# Designing a minibinder for alpha-ribazole-phosphate phosphatase

The target is an archaeal alpha-ribazole-phosphate phosphatase, possibly a single domain of it.

Target sequence: MKLSDINSQDLKKDQPKELEGDIDHNIIEILEEEGITVDMLVDTALELYAPHPGLETREIAEERFRRELYIAISDANLCLLIYSGILLEREGEKGKLPNISRSSYEMDLTFIIADEVIGMSIAKYISGDKGIFEFVRFDKQKPGILSKLGPFMDDVIGGLIGGVSANMYTRGMAEAAENERKPKKNLNNSGAIAG

Starting binder: SLMTEAERERLTAMLDEIIALFEANEAGEALQLGYEALGEAAAIGTDEAMRFYDDAERIIMSHLMDWIPRHFERRRRGEEPRR

Every structure and every effect on binding described here is a computational prediction, not a measurement.

## Round 1

Would you expect Leu38→Ala with Ile68→Leu to help this binder engage the target? No, the pair is predicted to hinder engagement badly, so the starting design remains the incumbent.

Position 38, in the binder's helix 2, only grazes the target's His52 with either residue. Position 68, in helix 3, rests against the target's Met120 both times. These contacts explain little, and neither change can be blamed alone.

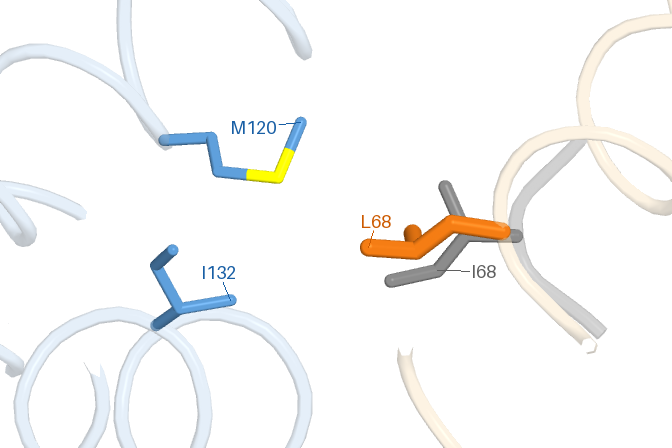
Ile68→Leu beside the target's Met120 and Ile132, with the old side chain gray, the new one orange and target residues blue. These views use one predicted model apiece and draw its polar contacts as dashes; the text follows the consensus of the predictions, so the two can differ.

## Round 2

Does Phe72→Tyr reduce the binder's affinity for the target? No, predicted affinity is steady, and the incumbent stays.

Phe72, in helix 3, lies against the target's Ile113, Glu116, Val117 and Met120. Tyrosine keeps all but Met120, and its hydroxyl gains no hydrogen bond on this mostly nonpolar patch.

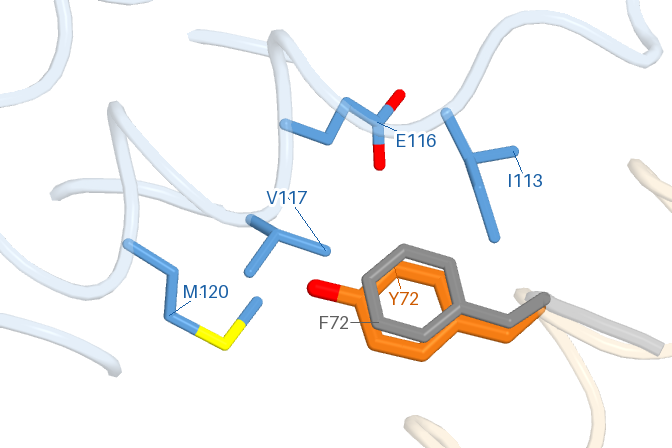
Phe72→Tyr with the target's Ile113, Glu116, Val117 and Met120.

## Round 3

In which direction does Arg82→Gln shift affinity? Neither; computed affinity is about the same, and Arg82 is retained.

This tail arginine forms salt bridges with the target's Asp108, Asp115, Asp154 and Asp155, whereas glutamine makes no lasting contact. The tie is surprising, and suggests that these bridges contribute less than their appearance implies.

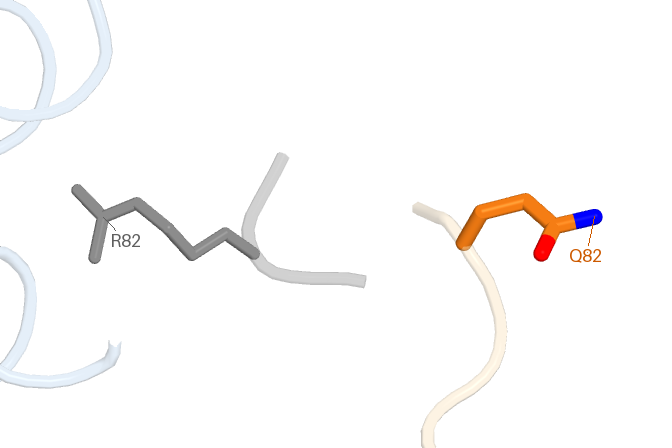
Arg82→Gln, with the old binder laid onto the new pose and no target residue near enough to draw.

## Round 4

Should you prioritize Phe72→Ile when choosing binders to make? There is no particular reason to: predicted binding is essentially unchanged, and the incumbent holds.

Isoleucine only brushes the target's Ile113 and Met120, giving up the ring's broader packing. An aromatic side chain appears dispensable here.

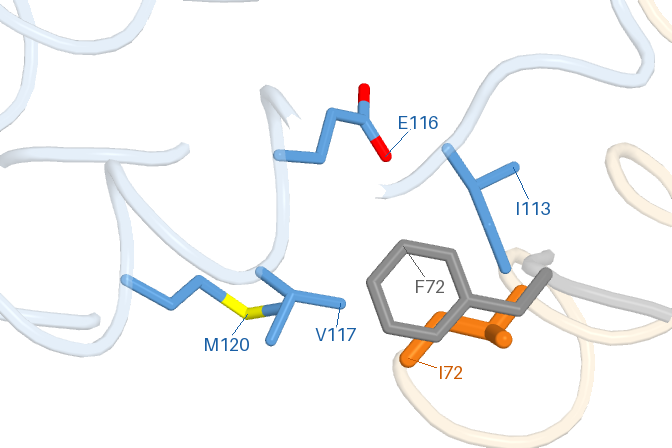
Phe72→Ile with the target's Ile113, Glu116, Val117 and Met120.

## Round 5

Would you expect Met65→Phe to help the binder engage the target? Yes, it is predicted to help, and this design becomes the incumbent.

Both side chains reach from helix 3 to the target's Asp129 and Ile132. With the partners unchanged, a plausible reason for the gain is that a broad, rigid ring covers them better than flexible methionine does.

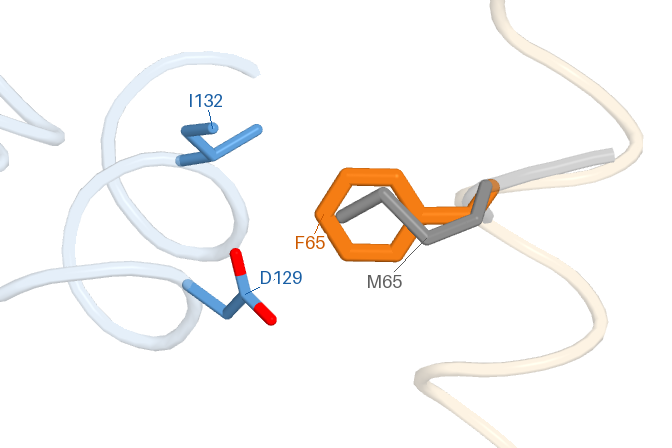
Met65→Phe with the target's Asp129 and Ile132.

## Round 6

Does Glu29→Ala with Phe72→Leu reduce affinity? No, modelled affinity increases, and both changes are carried forward.

Position 29, in helix 2, has no stable target contact before or after. Leu72 keeps the target's Ile113, Glu116 and Met120 but loses Val117, while the binder's Arg82 regains contact with the target's Pro151. Leucine may fit more comfortably, or alanine may stabilize its helix; the credit cannot be divided.

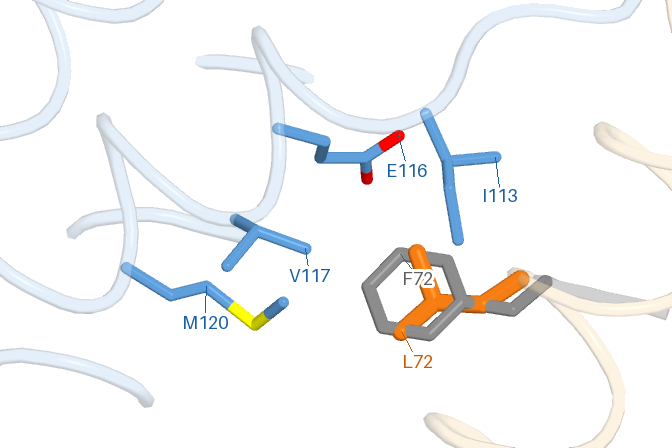
Phe72→Leu with the target's Ile113, Glu116, Val117 and Met120.

## Round 7

Which way does Phe65→Val move affinity? Downward; a large drop is predicted, so Phe65 stays.

Valine loses the ring's packing against the target's Asp129 and Ile132 and finds no replacement. It is probably too short to span the gap, and its branching near the backbone also suits helices poorly.

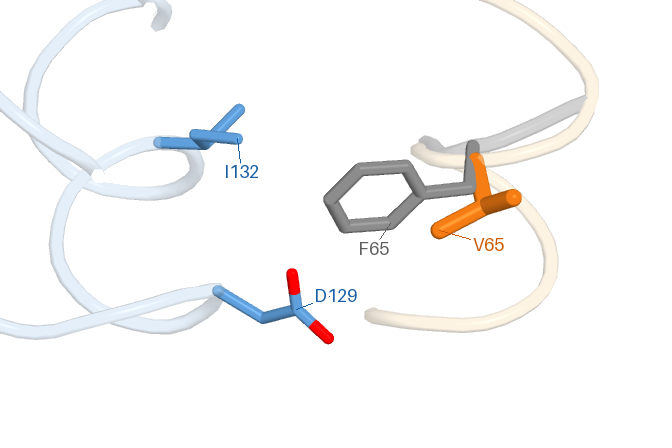
Phe65→Val with the target's Asp129 and Ile132.

## Round 8

Should you prioritize Ile60→Leu? No, predicted binding falls, and the incumbent keeps Ile60.

Both isomers sit in helix 3 against the target's Phe133. The contacts do not explain the loss, though isoleucine's shape may fit that ring, or the binder's own core, more closely.

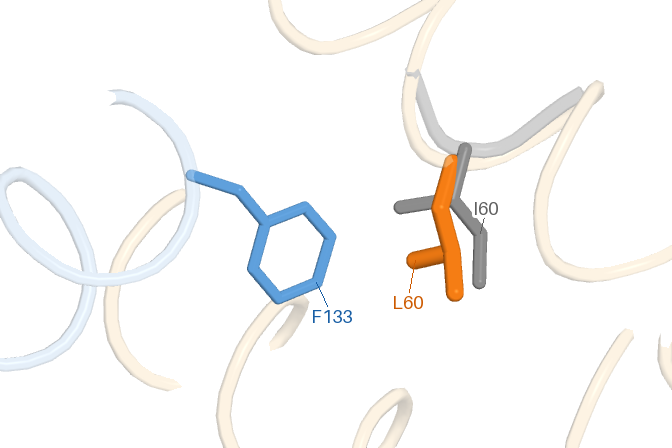
Ile60→Leu with the target's Phe133.

## Round 9

Would you expect Ala42→Phe to help engagement? No, it is predicted to hinder it, and Ala42 remains.

In the incumbent, this helix 2 alanine touches the target's Pro53, and phenylalanine adds Met173. Elsewhere, however, the binder's Gly28 loses its backbone hydrogen bond to the target's Gln141, and its Met61 leaves the target's Lys130. The bulky ring may nudge the binder out of position.

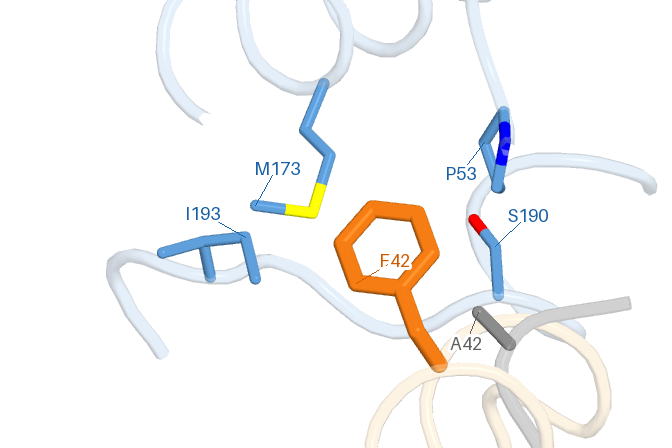
Ala42→Phe with the target's Pro53, Met173, Ser190 and Ile193.

## Round 10

Does Ile60→Phe with Leu72→Asn reduce affinity? Yes, computed affinity decreases sharply, and neither change is kept.

Phe60 still meets the target's Phe133, but Asn72 retains only the target's Ile113, losing Glu116 and Met120. A polar amide may suit that patch poorly, and a ring may crowd position 60. Either could account for the fall.

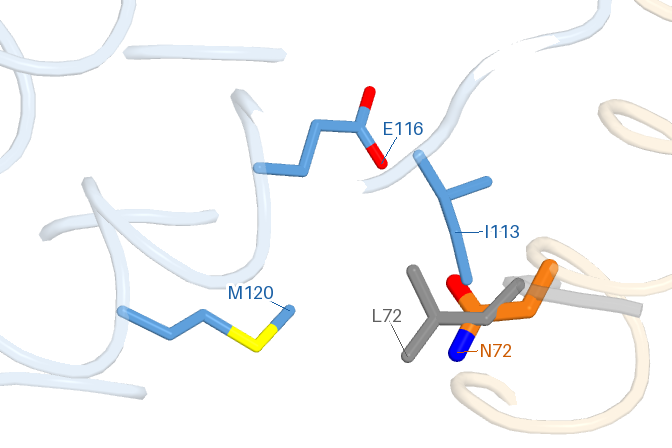
Leu72→Asn with the target's Ile113, Glu116 and Met120.

## Round 11

In which direction does Gly78→Glu with Arg83→Gly shift affinity? Steeply downward, by prediction, so the incumbent stands.

Both positions are in the binder's tail. Gly78 hardly reaches the target's Thr110 and Phe111, while Glu78 makes backbone hydrogen bonds to them. Removing Arg83 sacrifices packing on the target's Lys142 and a hydrogen bond to its Gln141 backbone. Together the changes make the tail more negative near several target aspartates and may reshape it, but their effects are not separated.

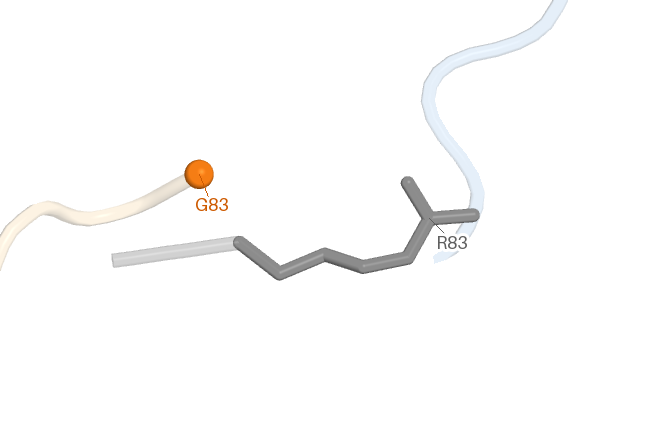
Arg83→Gly, with the old binder laid onto the new pose and no target residue near enough to draw.

## Round 12

Should you prioritize Phe65→Leu? No, binding is predicted to weaken, and phenylalanine stays.

Leucine skims the target's Asp129 and loses Ile132. Methionine and phenylalanine reach both, leucine falls short, and valine fares worse still. Reach and breadth seem to matter here, beyond being hydrophobic.

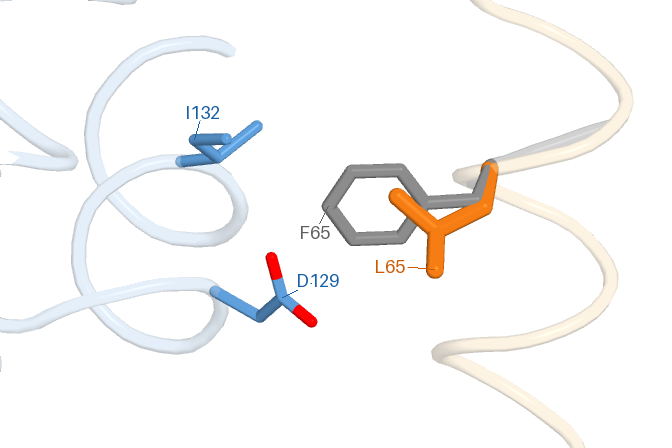
Phe65→Leu with the target's Asp129 and Ile132.

## Round 13

Would you expect Ile60→Asp to help engagement? No, it is predicted to hinder it severely, and the change is discarded.

The variant cannot be placed reliably on the target, so its contacts are unknown. Replacing a nonpolar partner of the target's Phe133 with a charge that is costly to bury is a likely cause.

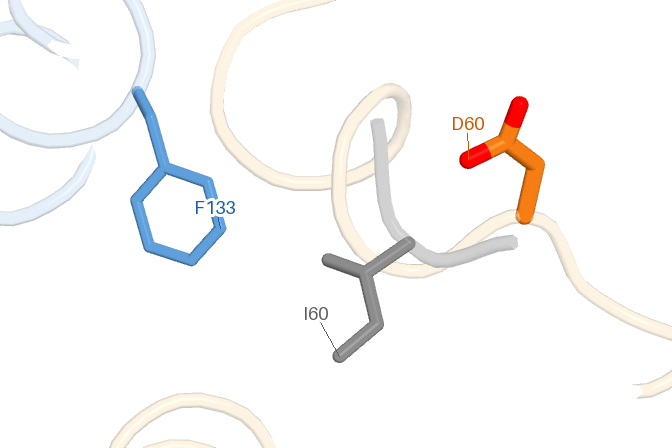
Ile60→Asp with the target's Phe133, the variant laid onto the earlier design's pose.

## Round 14

Does Leu64→Val with Arg75→Glu reduce affinity? Yes, predicted affinity decreases, and the incumbent is unchanged.

Both changes are in helix 3. Val64 keeps the target's Phe133 but loses Val136. Arg75 forms salt bridges with the target's Asp115 and Glu116 and hydrogen-bonds to its Ile112 backbone; Glu75 instead puts a negative charge beside Glu116. Lost packing and repulsion could both contribute.

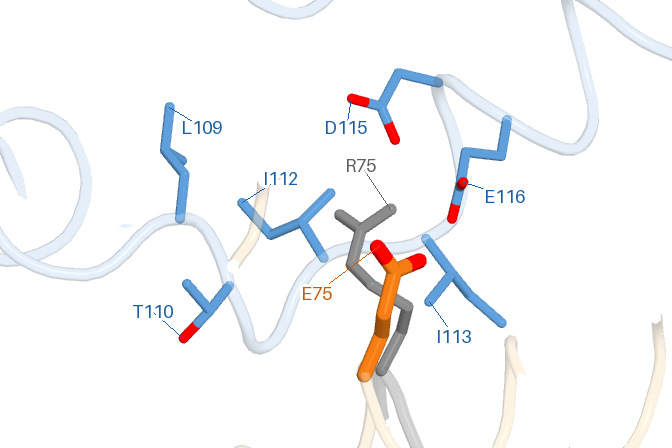
Arg75→Glu with nearby target residues, including Ile112, Asp115 and Glu116.

## Round 15

Which way does Tyr35→Gln move affinity? Upward; affinity is predicted to rise, making this the new incumbent.

Tyr35, in helix 2, nestles among the target's Ala50, His52, Phe133, Glu134, Arg137 and Tyr169. Glutamine preserves most of that packing and hydrogen-bonds to His52 and Glu134. Its amide can both donate and accept hydrogen bonds, which probably suits this partly polar pocket.

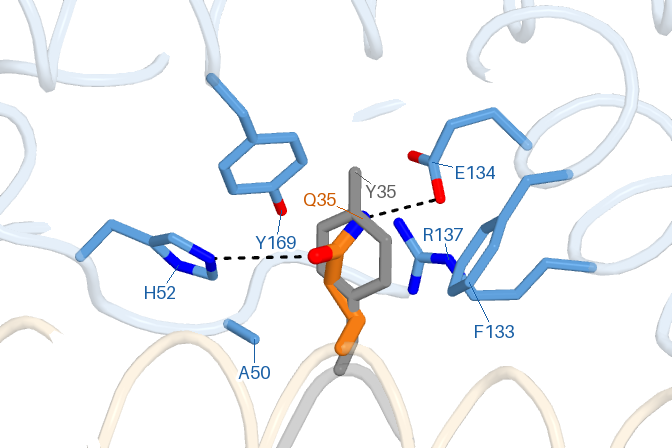
Tyr35→Gln with the target's Ala50, His52, Phe133, Glu134, Arg137 and Tyr169.

## Round 16

Should you prioritize Tyr53→Phe with Arg75→Lys? Not especially: modelled binding is about level, so neither is adopted.

Either ring at position 53, in helix 3, leans on the target's Met173. Lys75 keeps the salt bridge to the target's Glu116, trading the Ile112 backbone hydrogen bond for packing on Ile113. Preserving the ring and the positive charge may be enough.

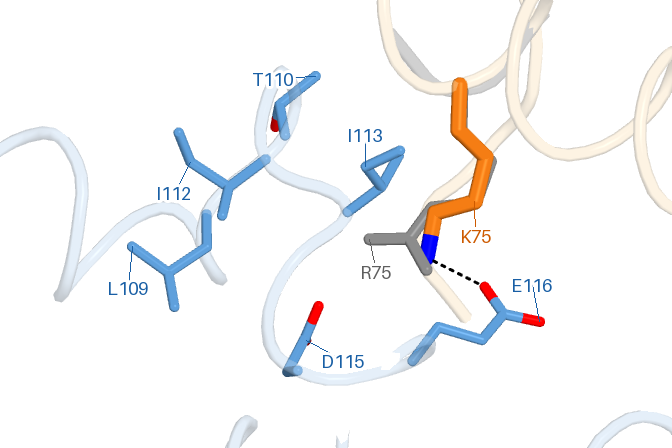
Arg75→Lys with nearby target residues, including Ile112, Ile113 and Glu116.

## Round 17

Would you expect Met61→Phe with Arg77→Lys to help engagement? No, predicted engagement is largely unaffected, and the incumbent stays.

In helix 3, Phe61 covers the same target residues as methionine: Asp129, Lys130 and Phe133. Position 77 only glances off the target's Phe111 either way. The binder's Glu80 loses its salt bridge to the target's Lys140, with no evident net cost.

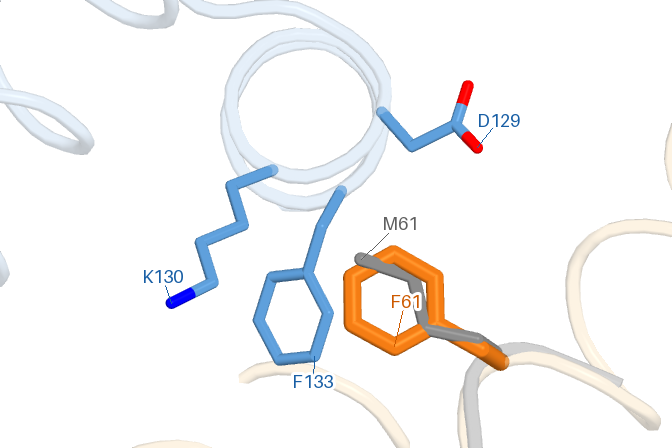
Met61→Phe with the target's Asp129, Lys130 and Phe133.

## The final design

The best design comes from round 15 and carries Glu29→Ala, Tyr35→Gln, Met65→Phe and Phe72→Leu. Its interface is confidently modelled, and it is predicted to bind far better than the starting design.

Final binder: SLMTEAERERLTAMLDEIIALFEANEAGAALQLGQEALGEAAAIGTDEAMRFYDDAERIIMSHLFDWIPRHLERRRRGEEPRR

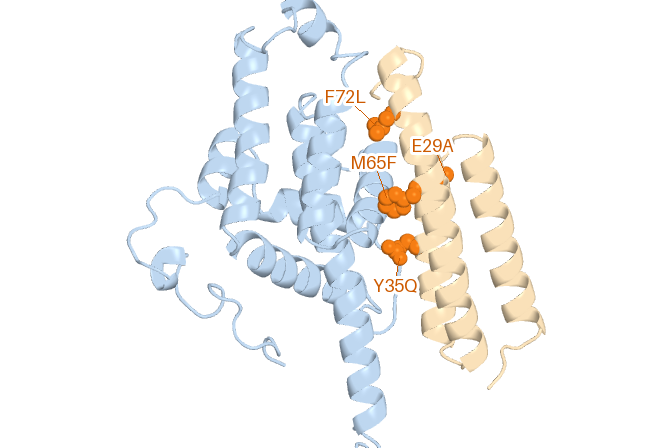
The final complex, with the target pale blue, the binder pale orange and side chains that differ from the start as orange spheres.

## What this target wants

The predictions favor nonpolar packing around the target's Phe133 and Val136, supplied by binder residues Leu31, Ile60, Met61, Leu64 and Trp67. Among the residues tried, they prefer isoleucine at binder position 60, a broad phenylalanine at 65 over the target's Asp129 and Ile132, and glutamine at 35 to hydrogen-bond with the target's His52 and Glu134.

Binder position 72, facing the target's Ile113 and Met120, accepts several largely nonpolar side chains. A positive charge at 75 complements the target's Glu116, although that position was only varied alongside others. The salt bridges of the binder's Arg82 appear optional.

The predictions argue against aspartate at binder position 60, shorter side chains at 65 and a bulky ring at 42. Paired changes also suggest, less certainly, avoiding asparagine at 72, glutamate at 75, and a tail that gains glutamate at 78 while losing Arg83.